Engineer: What surface does this nanobody cover on its target, the Imm33 domain-containing immunity protein from Actinomycetes?

The target sequence is: MGTFDCIPRAGGCVVSKNVINGVAPVRWMVRHEPLNPMDNGWRVFSGIDTDEFIADPHNMAVVDYNTLCDIEPACIPVFALPAGSDIQLIIDDEGRRRWFDSNSGDELLF

The starting nanobody is: QVQLVESGGGMVQPGGSLRLSCAASGFTIRDAVMSWVRRAPGKGPEWVSTISGGDGKTDYADSVKGRFTISRDNAKNTLYLQMNSLKPEDTALYYCAKLEFRRYQIILYWGQGTQVTVSS

Folding the sequences together gives this model.
Amino acid sequence: MGTFDCIPRAGGCVVSKNVINGVAPVRWMVRHEPLNPMDNGWRVFSGIDTDEFIADPHNMAVVDYNTLCDIEPACIPVFALPAGSDIQLIIDDEGRRRWFDSNSGDELLF
Amino acid sequence: QVQLVESGGGMVQPGGSLRLSCAASGFTIRDAVMSWVRRAPGKGPEWVSTISGGDGKTDYADSVKGRFTISRDNAKNTLYLQMNSLKPEDTALYYCAKLEFRRYQIILYWGQGTQVTVSS
Repeated sequence: MGTFDCIPRAGGCVVSKNVINGVAPVRWMVRHEPLNPMDNGWRVFSGIDTDEFIADPHNMAVVDYNTLCDIEPACIPVFALPAGSDIQLIIDDEGRRRWFDSNSGDELLF
Repeated sequence: QVQLVESGGGMVQPGGSLRLSCAASGFTIRDAVMSWVRRAPGKGPEWVSTISGGDGKTDYADSVKGRFTISRDNAKNTLYLQMNSLKPEDTALYYCAKLEFRRYQIILYWGQGTQVTVSS
């Protein structure tokens, strides 16, 4: 697949190396307030990431949000969610990607 | 306060080499996890390499493995990226980056970048 941008100027995000390396799918994302405009604030984790794994910056990589979207296209519709968002990705038995708000448990519809 | 200043960029022909430097201040580079990140024209950030604090464990993106080497000089508080066998696709603005974990946040610090241009 080509490397063109699905979201122009989407910025960089911080992603678990388990996601980047294809070890496990995206499971959980939070959006922080960034210090600079090249950082879009998204922090992205897999379902196998323990607290200890996440706490080690060596286990994380800075990538273009569009690179994340190439790996998991379900990340495209959630890009614009505001800082403070905390969401979880559930992949059902049919492989359908469904997003849920971590705090309310409500499904996000796009 | 954290400051990161990249230098050493320039124009080079394919197959050439460059060494980038990142002077760090406001923290001790020995204790930090440091990365190089690049932005090619018209593209977003791409992770290049990481070096751990303490033991200095390194990791590289597949696109640069075997050609680029991350290192640091703790006495000079400086991070380096040795780039060999450069290709036109390595043309980018190269940033030194620091990931810091505090208070339920992952904070990302970047310098202003140094331009590397690989062309005939």

Analyst: It covers strands bearing the target's V14, F45, M60 and V62, helical segments carrying K17, P57 and H58, and loops with H32, L35 and M38. The binder meets them with CDR2, CDR3 and framework residues. Numbering runs sequentially along each chain, without an antibody scheme. All structures and outcomes here are computed, and none is measured.

Engineer: With the start as the running best, what does S52Q in CDR2 do?

Analyst: It is predicted to destabilize the complex. The binder's S52 hydrogen-bonds to the target's H58. Glutamine may be too long to keep that bond, but the mutant cannot be placed reliably, so its contacts are unknown.

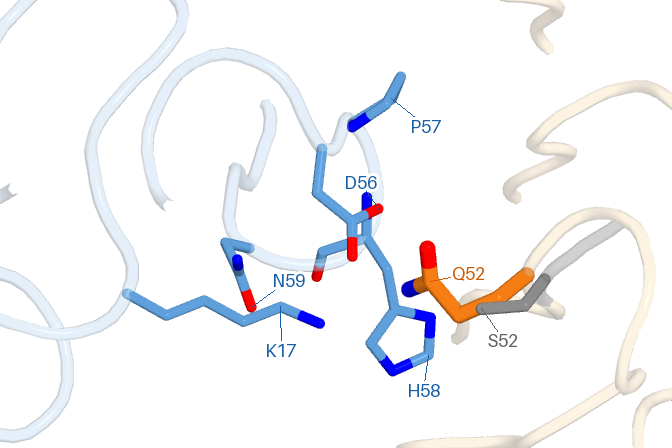
S52Q overlaid on the earlier pose, with the old side chain gray, the new one orange and target K17, D56, P57, H58 and N59 blue. Each close-up shows one of several predicted models, with close polar atoms joined by dashes; the description keeps to bonds found in a majority of the models.

Engineer: And D59Y, in the same loop?

Analyst: That mutant is a far poorer predicted binder. The binder's D59 forms a salt bridge with the target's K17, which neutral tyrosine cannot reproduce. The lost charge probably contributes, though where the ring settles is uncertain.

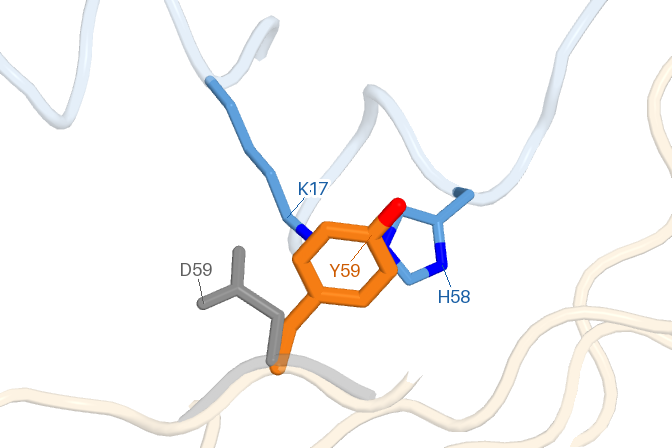
D59Y overlaid on the earlier pose, beside target K17 and H58.

Engineer: What about L99W in CDR3?

Analyst: It is predicted to stabilize the complex and becomes the running best. Leucine rests against the target's V14 and P57, while tryptophan keeps these and also reaches M60 and V62. The broad indole plausibly fills this hydrophobic patch more completely.

Elsewhere, binder W47 gains packing against target V62, and binder R39 no longer lies near the like charge of target R9. Binder P45 and L108 lose their packing against target D64 and D39, respectively.

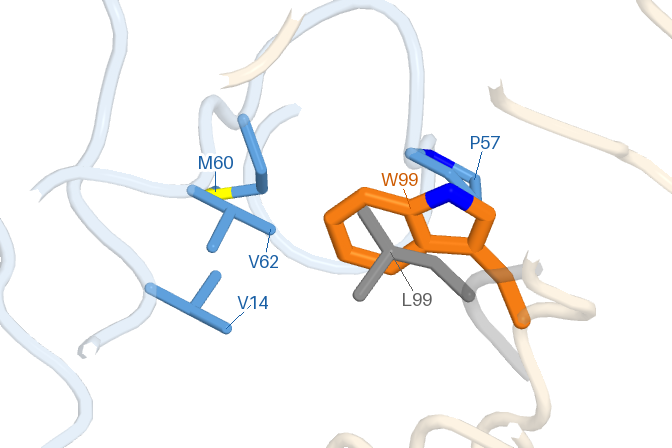
L99W with target V14, P57, M60 and V62.

Engineer: Carrying W99 forward, how does L108Y in CDR3 fare?

Analyst: It is expected to be a much weaker binder. The binder's L108 only grazes the target's V14, L35, D39 and V62, but light contact need not mean spare room. A rigid ring may fit badly there, although the mutant has no dependable pose to confirm it.

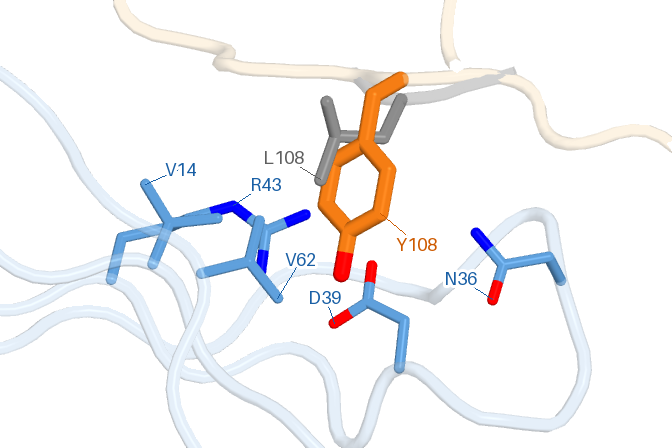
L108Y with target V14, N36, D39, R43 and V62.

Engineer: What does W99Y give?

Analyst: A poorer predicted binder than the running best. Tryptophan spans the target's V14, P57, M60 and V62, whereas tyrosine merely brushes V62. Binder K57 and D59 gain contacts with target H58, and binder L108 with target V14, apparently without making up for the smaller ring.

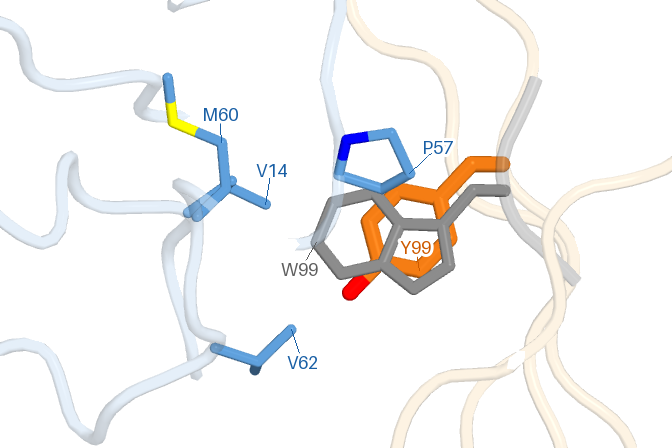
W99Y beside target V14, P57, M60 and V62.

Engineer: And W99T?

Analyst: That change is computed to be strongly unfavorable. Threonine holds no lasting contact with the patch that tryptophan covers, although the binder's K57 gains a backbone hydrogen bond with the target's H58. Together with leucine and tyrosine, this suggests that the site rewards a large nonpolar surface. W99 stays.

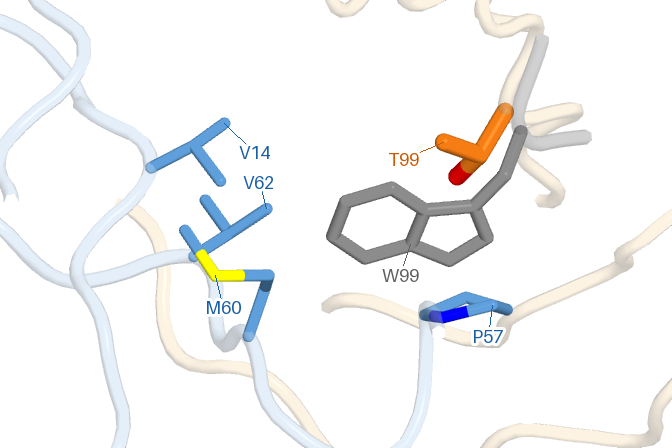
W99T against target V14, P57, M60 and V62.

Engineer: Back in CDR2, what happens with D59L?

Analyst: It is predicted to destabilize the complex. Leucine trades the salt bridge to the target's K17 for packing against H58. Binder W47 also loses contact with target K17, and binder T50 with H58, while binder P45 picks up target G11. Leucine is branched much like aspartate, so the missing charge is a likely cause.

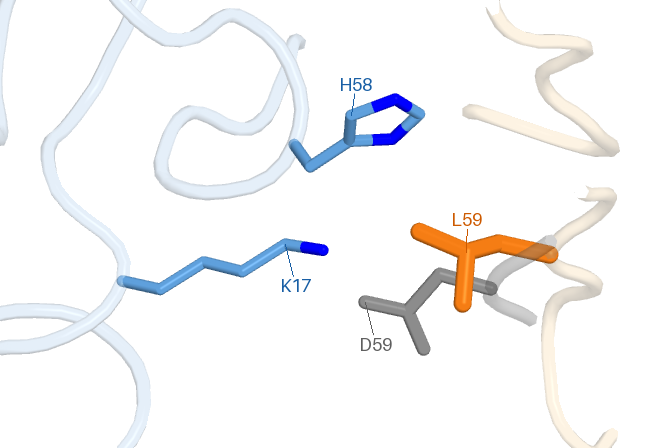
D59L with target K17 and H58.

Engineer: How does L108F compare with the running best?

Analyst: It is a far poorer predicted binder. Phenylalanine presses against the target's V14 and V62, which leucine only skims, but the binder's framework V37 loses its own contact with V62. The ring may win its place by disturbing the surrounding fit. Since tyrosine also fares badly, its hydroxyl alone is unlikely to be the problem.

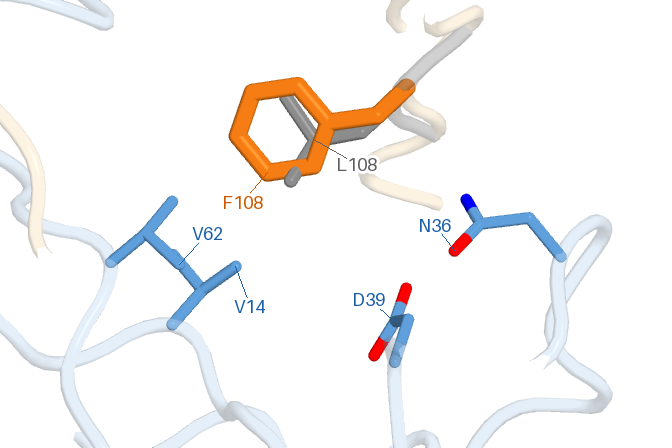
L108F with target V14, N36, D39 and V62.

Engineer: What is the effect of T50A in CDR2?

Analyst: The mutant is expected to be a weaker binder. The binder's T50 lies against the target's H58, and the shorter alanine hardly reaches it. Trimming the side chain probably removes useful support for the histidine ring.

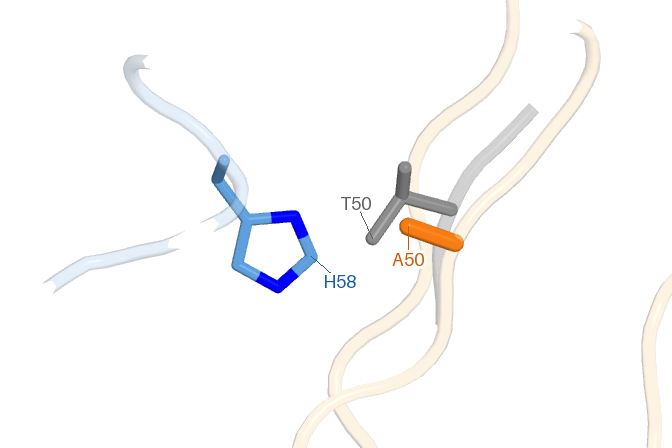
T50A next to target H58.

Engineer: And I107V in CDR3?

Analyst: Predicted binding is essentially unchanged. Either side chain rests on the target's L35, so isoleucine's extra carbon seems dispensable. Binder K57 gains a backbone hydrogen bond with target H58 to no evident benefit, and the running best keeps I107.

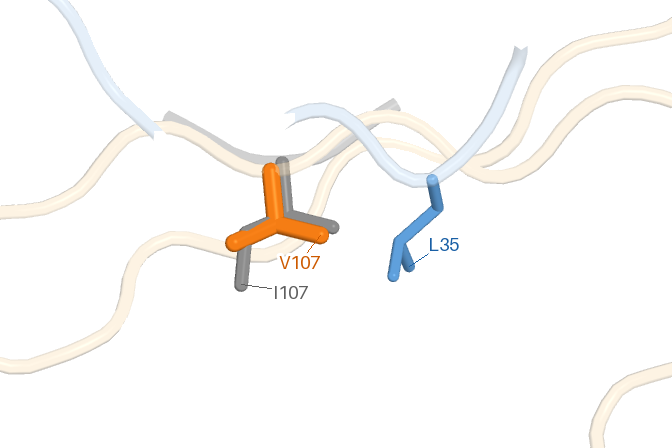
I107V next to target L35.

Engineer: What about F101I, also in CDR3?

Analyst: It is computed to be favorable and joins W99 in the running best. Phenylalanine contacts the target's I54, A55 and P57, while isoleucine keeps only A55 and P57. A compact aliphatic side chain may sit more comfortably on this helical surface, but the contacts alone do not explain the gain.

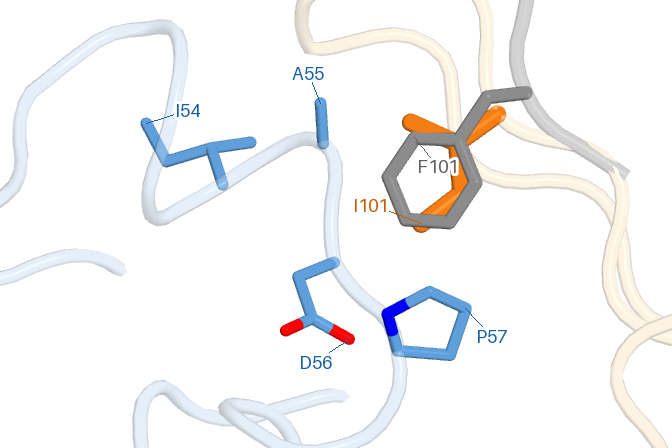
F101I with target I54, A55, D56 and P57.

Engineer: With I101 in place, what does L108F do?

Analyst: It is again predicted to destabilize the complex greatly. Leucine lightly touches the target's V14, L35 and V62, and phenylalanine settles against V62. This time binder V37 keeps its contact, so that loss cannot be the general explanation. Poor tolerance of a ring remains a reasonable inference, though the contacts do not show why.

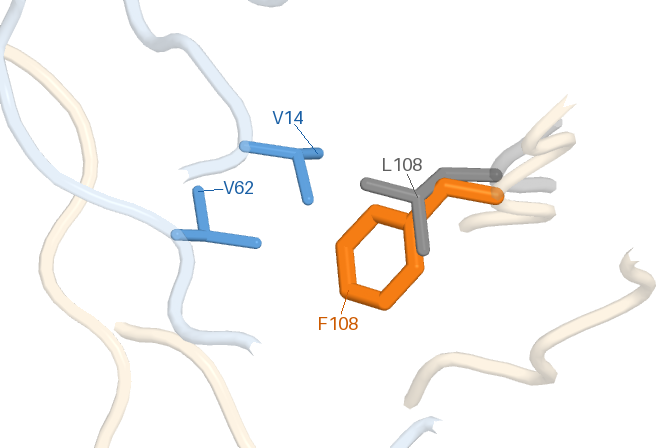
L108F beside target V14 and V62.

Engineer: And D59Y on this background?

Analyst: The mutant is expected to be a much weaker binder. Tyrosine lies against the target's H58, and the salt bridge to K17 is gone. The framework also loses backbone hydrogen bonds, from binder P45 to target D64 and from binder W47 to target V62, along with binder V37's packing on V62.

Binder I101, I106 and L108 gain contacts with target I54, M60 and V14, respectively. The pattern suggests that the bulky ring shifts the binder, adding a framework penalty to the lost charge.

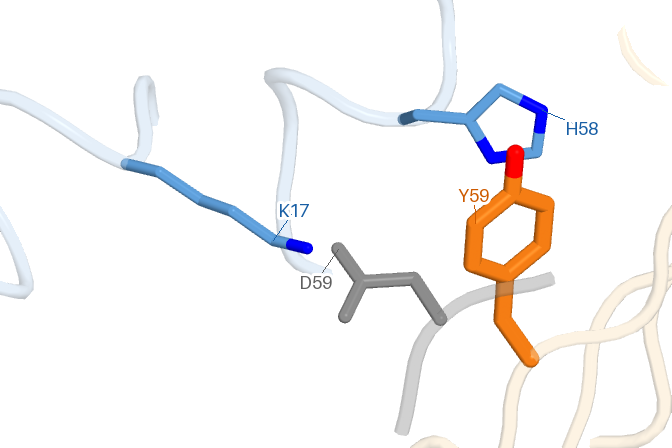
D59Y with target K17 and H58.

Engineer: How about D59Q?

Analyst: That change is computed to be unfavorable. Glutamine hydrogen-bonds to the target's K17 and H58 and packs against H58, while binder Y104 gains contact with target D51. Even so, a neutral amide apparently cannot replace aspartate's salt bridge to the positively charged lysine.

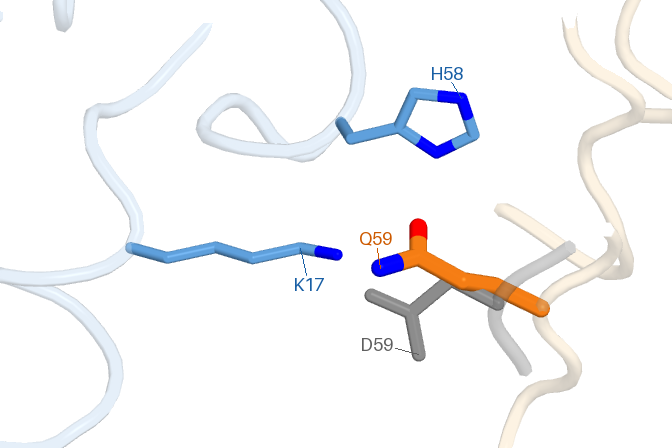
D59Q beside target K17 and H58.

Engineer: What does S52T give?

Analyst: A poorer predicted binder. Threonine preserves serine's hydrogen bond to the target's H58 and adds packing there, so the contacts offer no clear reason. With glutamine also losing out, the position may simply have little room for anything larger than serine.

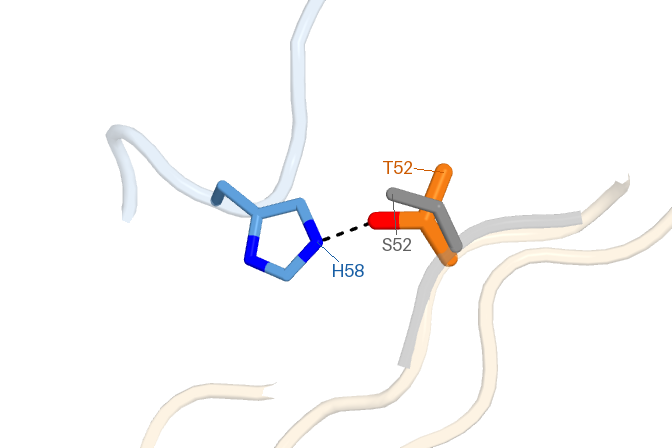
S52T next to target H58.

Engineer: And Q105Y in CDR3?

Analyst: It is expected to be a stronger binder and becomes the running best. Both glutamine and tyrosine lie against the target's H32. An aromatic ring could offer histidine a broader, less flexible face, but that is an inference, since the contact partner is the same.

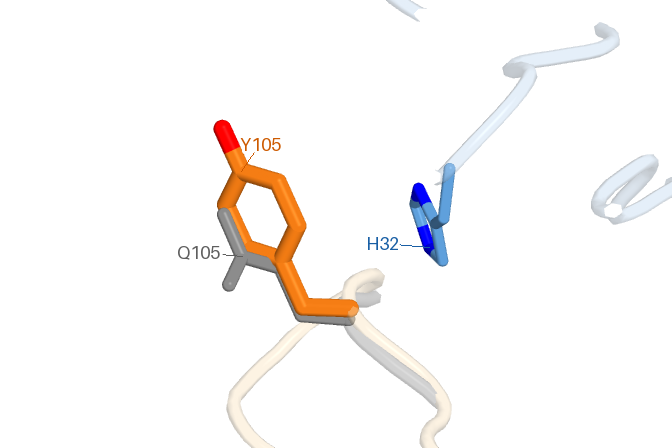
Q105Y next to target H32.

Engineer: Which design is best overall?

Analyst: L99W+F101I+Q105Y, a far better predicted binder than the start, with a confidently modelled interface.

Its sequence is: QVQLVESGGGMVQPGGSLRLSCAASGFTIRDAVMSWVRRAPGKGPEWVSTISGGDGKTDYADSVKGRFTISRDNAKNTLYLQMNSLKPEDTALYYCAKWEIRRYYIILYWGQGTQVTVSS

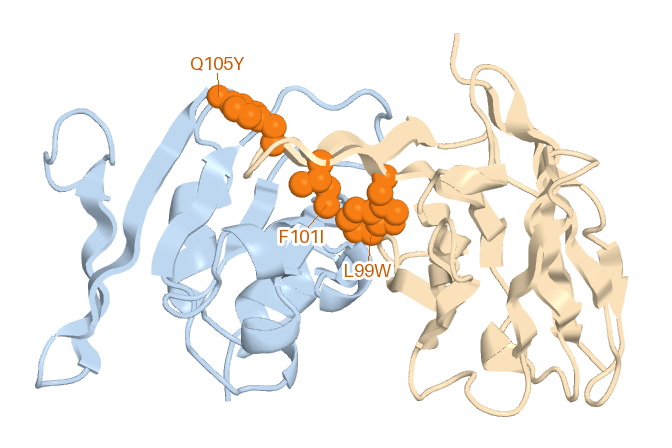
The whole final complex, with the target pale blue, the binder pale orange and the side chains of L99W+F101I+Q105Y as orange spheres.

Engineer: So what does this target want from a binder?

Analyst: In CDR3, the predictions favor tryptophan at 99 over the target's V14, P57, M60 and V62, isoleucine at 101 against A55 and P57, and tyrosine at 105 beside H32. Binder position 107 accepts isoleucine or valine against target L35. In CDR2, they favor negatively charged D59 opposite target K17, with the small hydroxyl-bearing T50 and S52 at target H58.

Other modelled contacts come from positions that are not varied. Binder Y104 covers target W28, V30 and F45, and binder I106 makes backbone hydrogen bonds with target H32 and R43. The framework's G44, P45 and W47 bond through the backbone to the target strand carrying V62 and D64, while binder V37 and W110 pack against V62.

The predictions disfavor shrinking the binder's W99 or T50, enlarging S52, removing the charge at 59, and putting an aromatic ring at 108. They favor matching size and charge to each site, since added contact alone does not ensure a better predicted binder.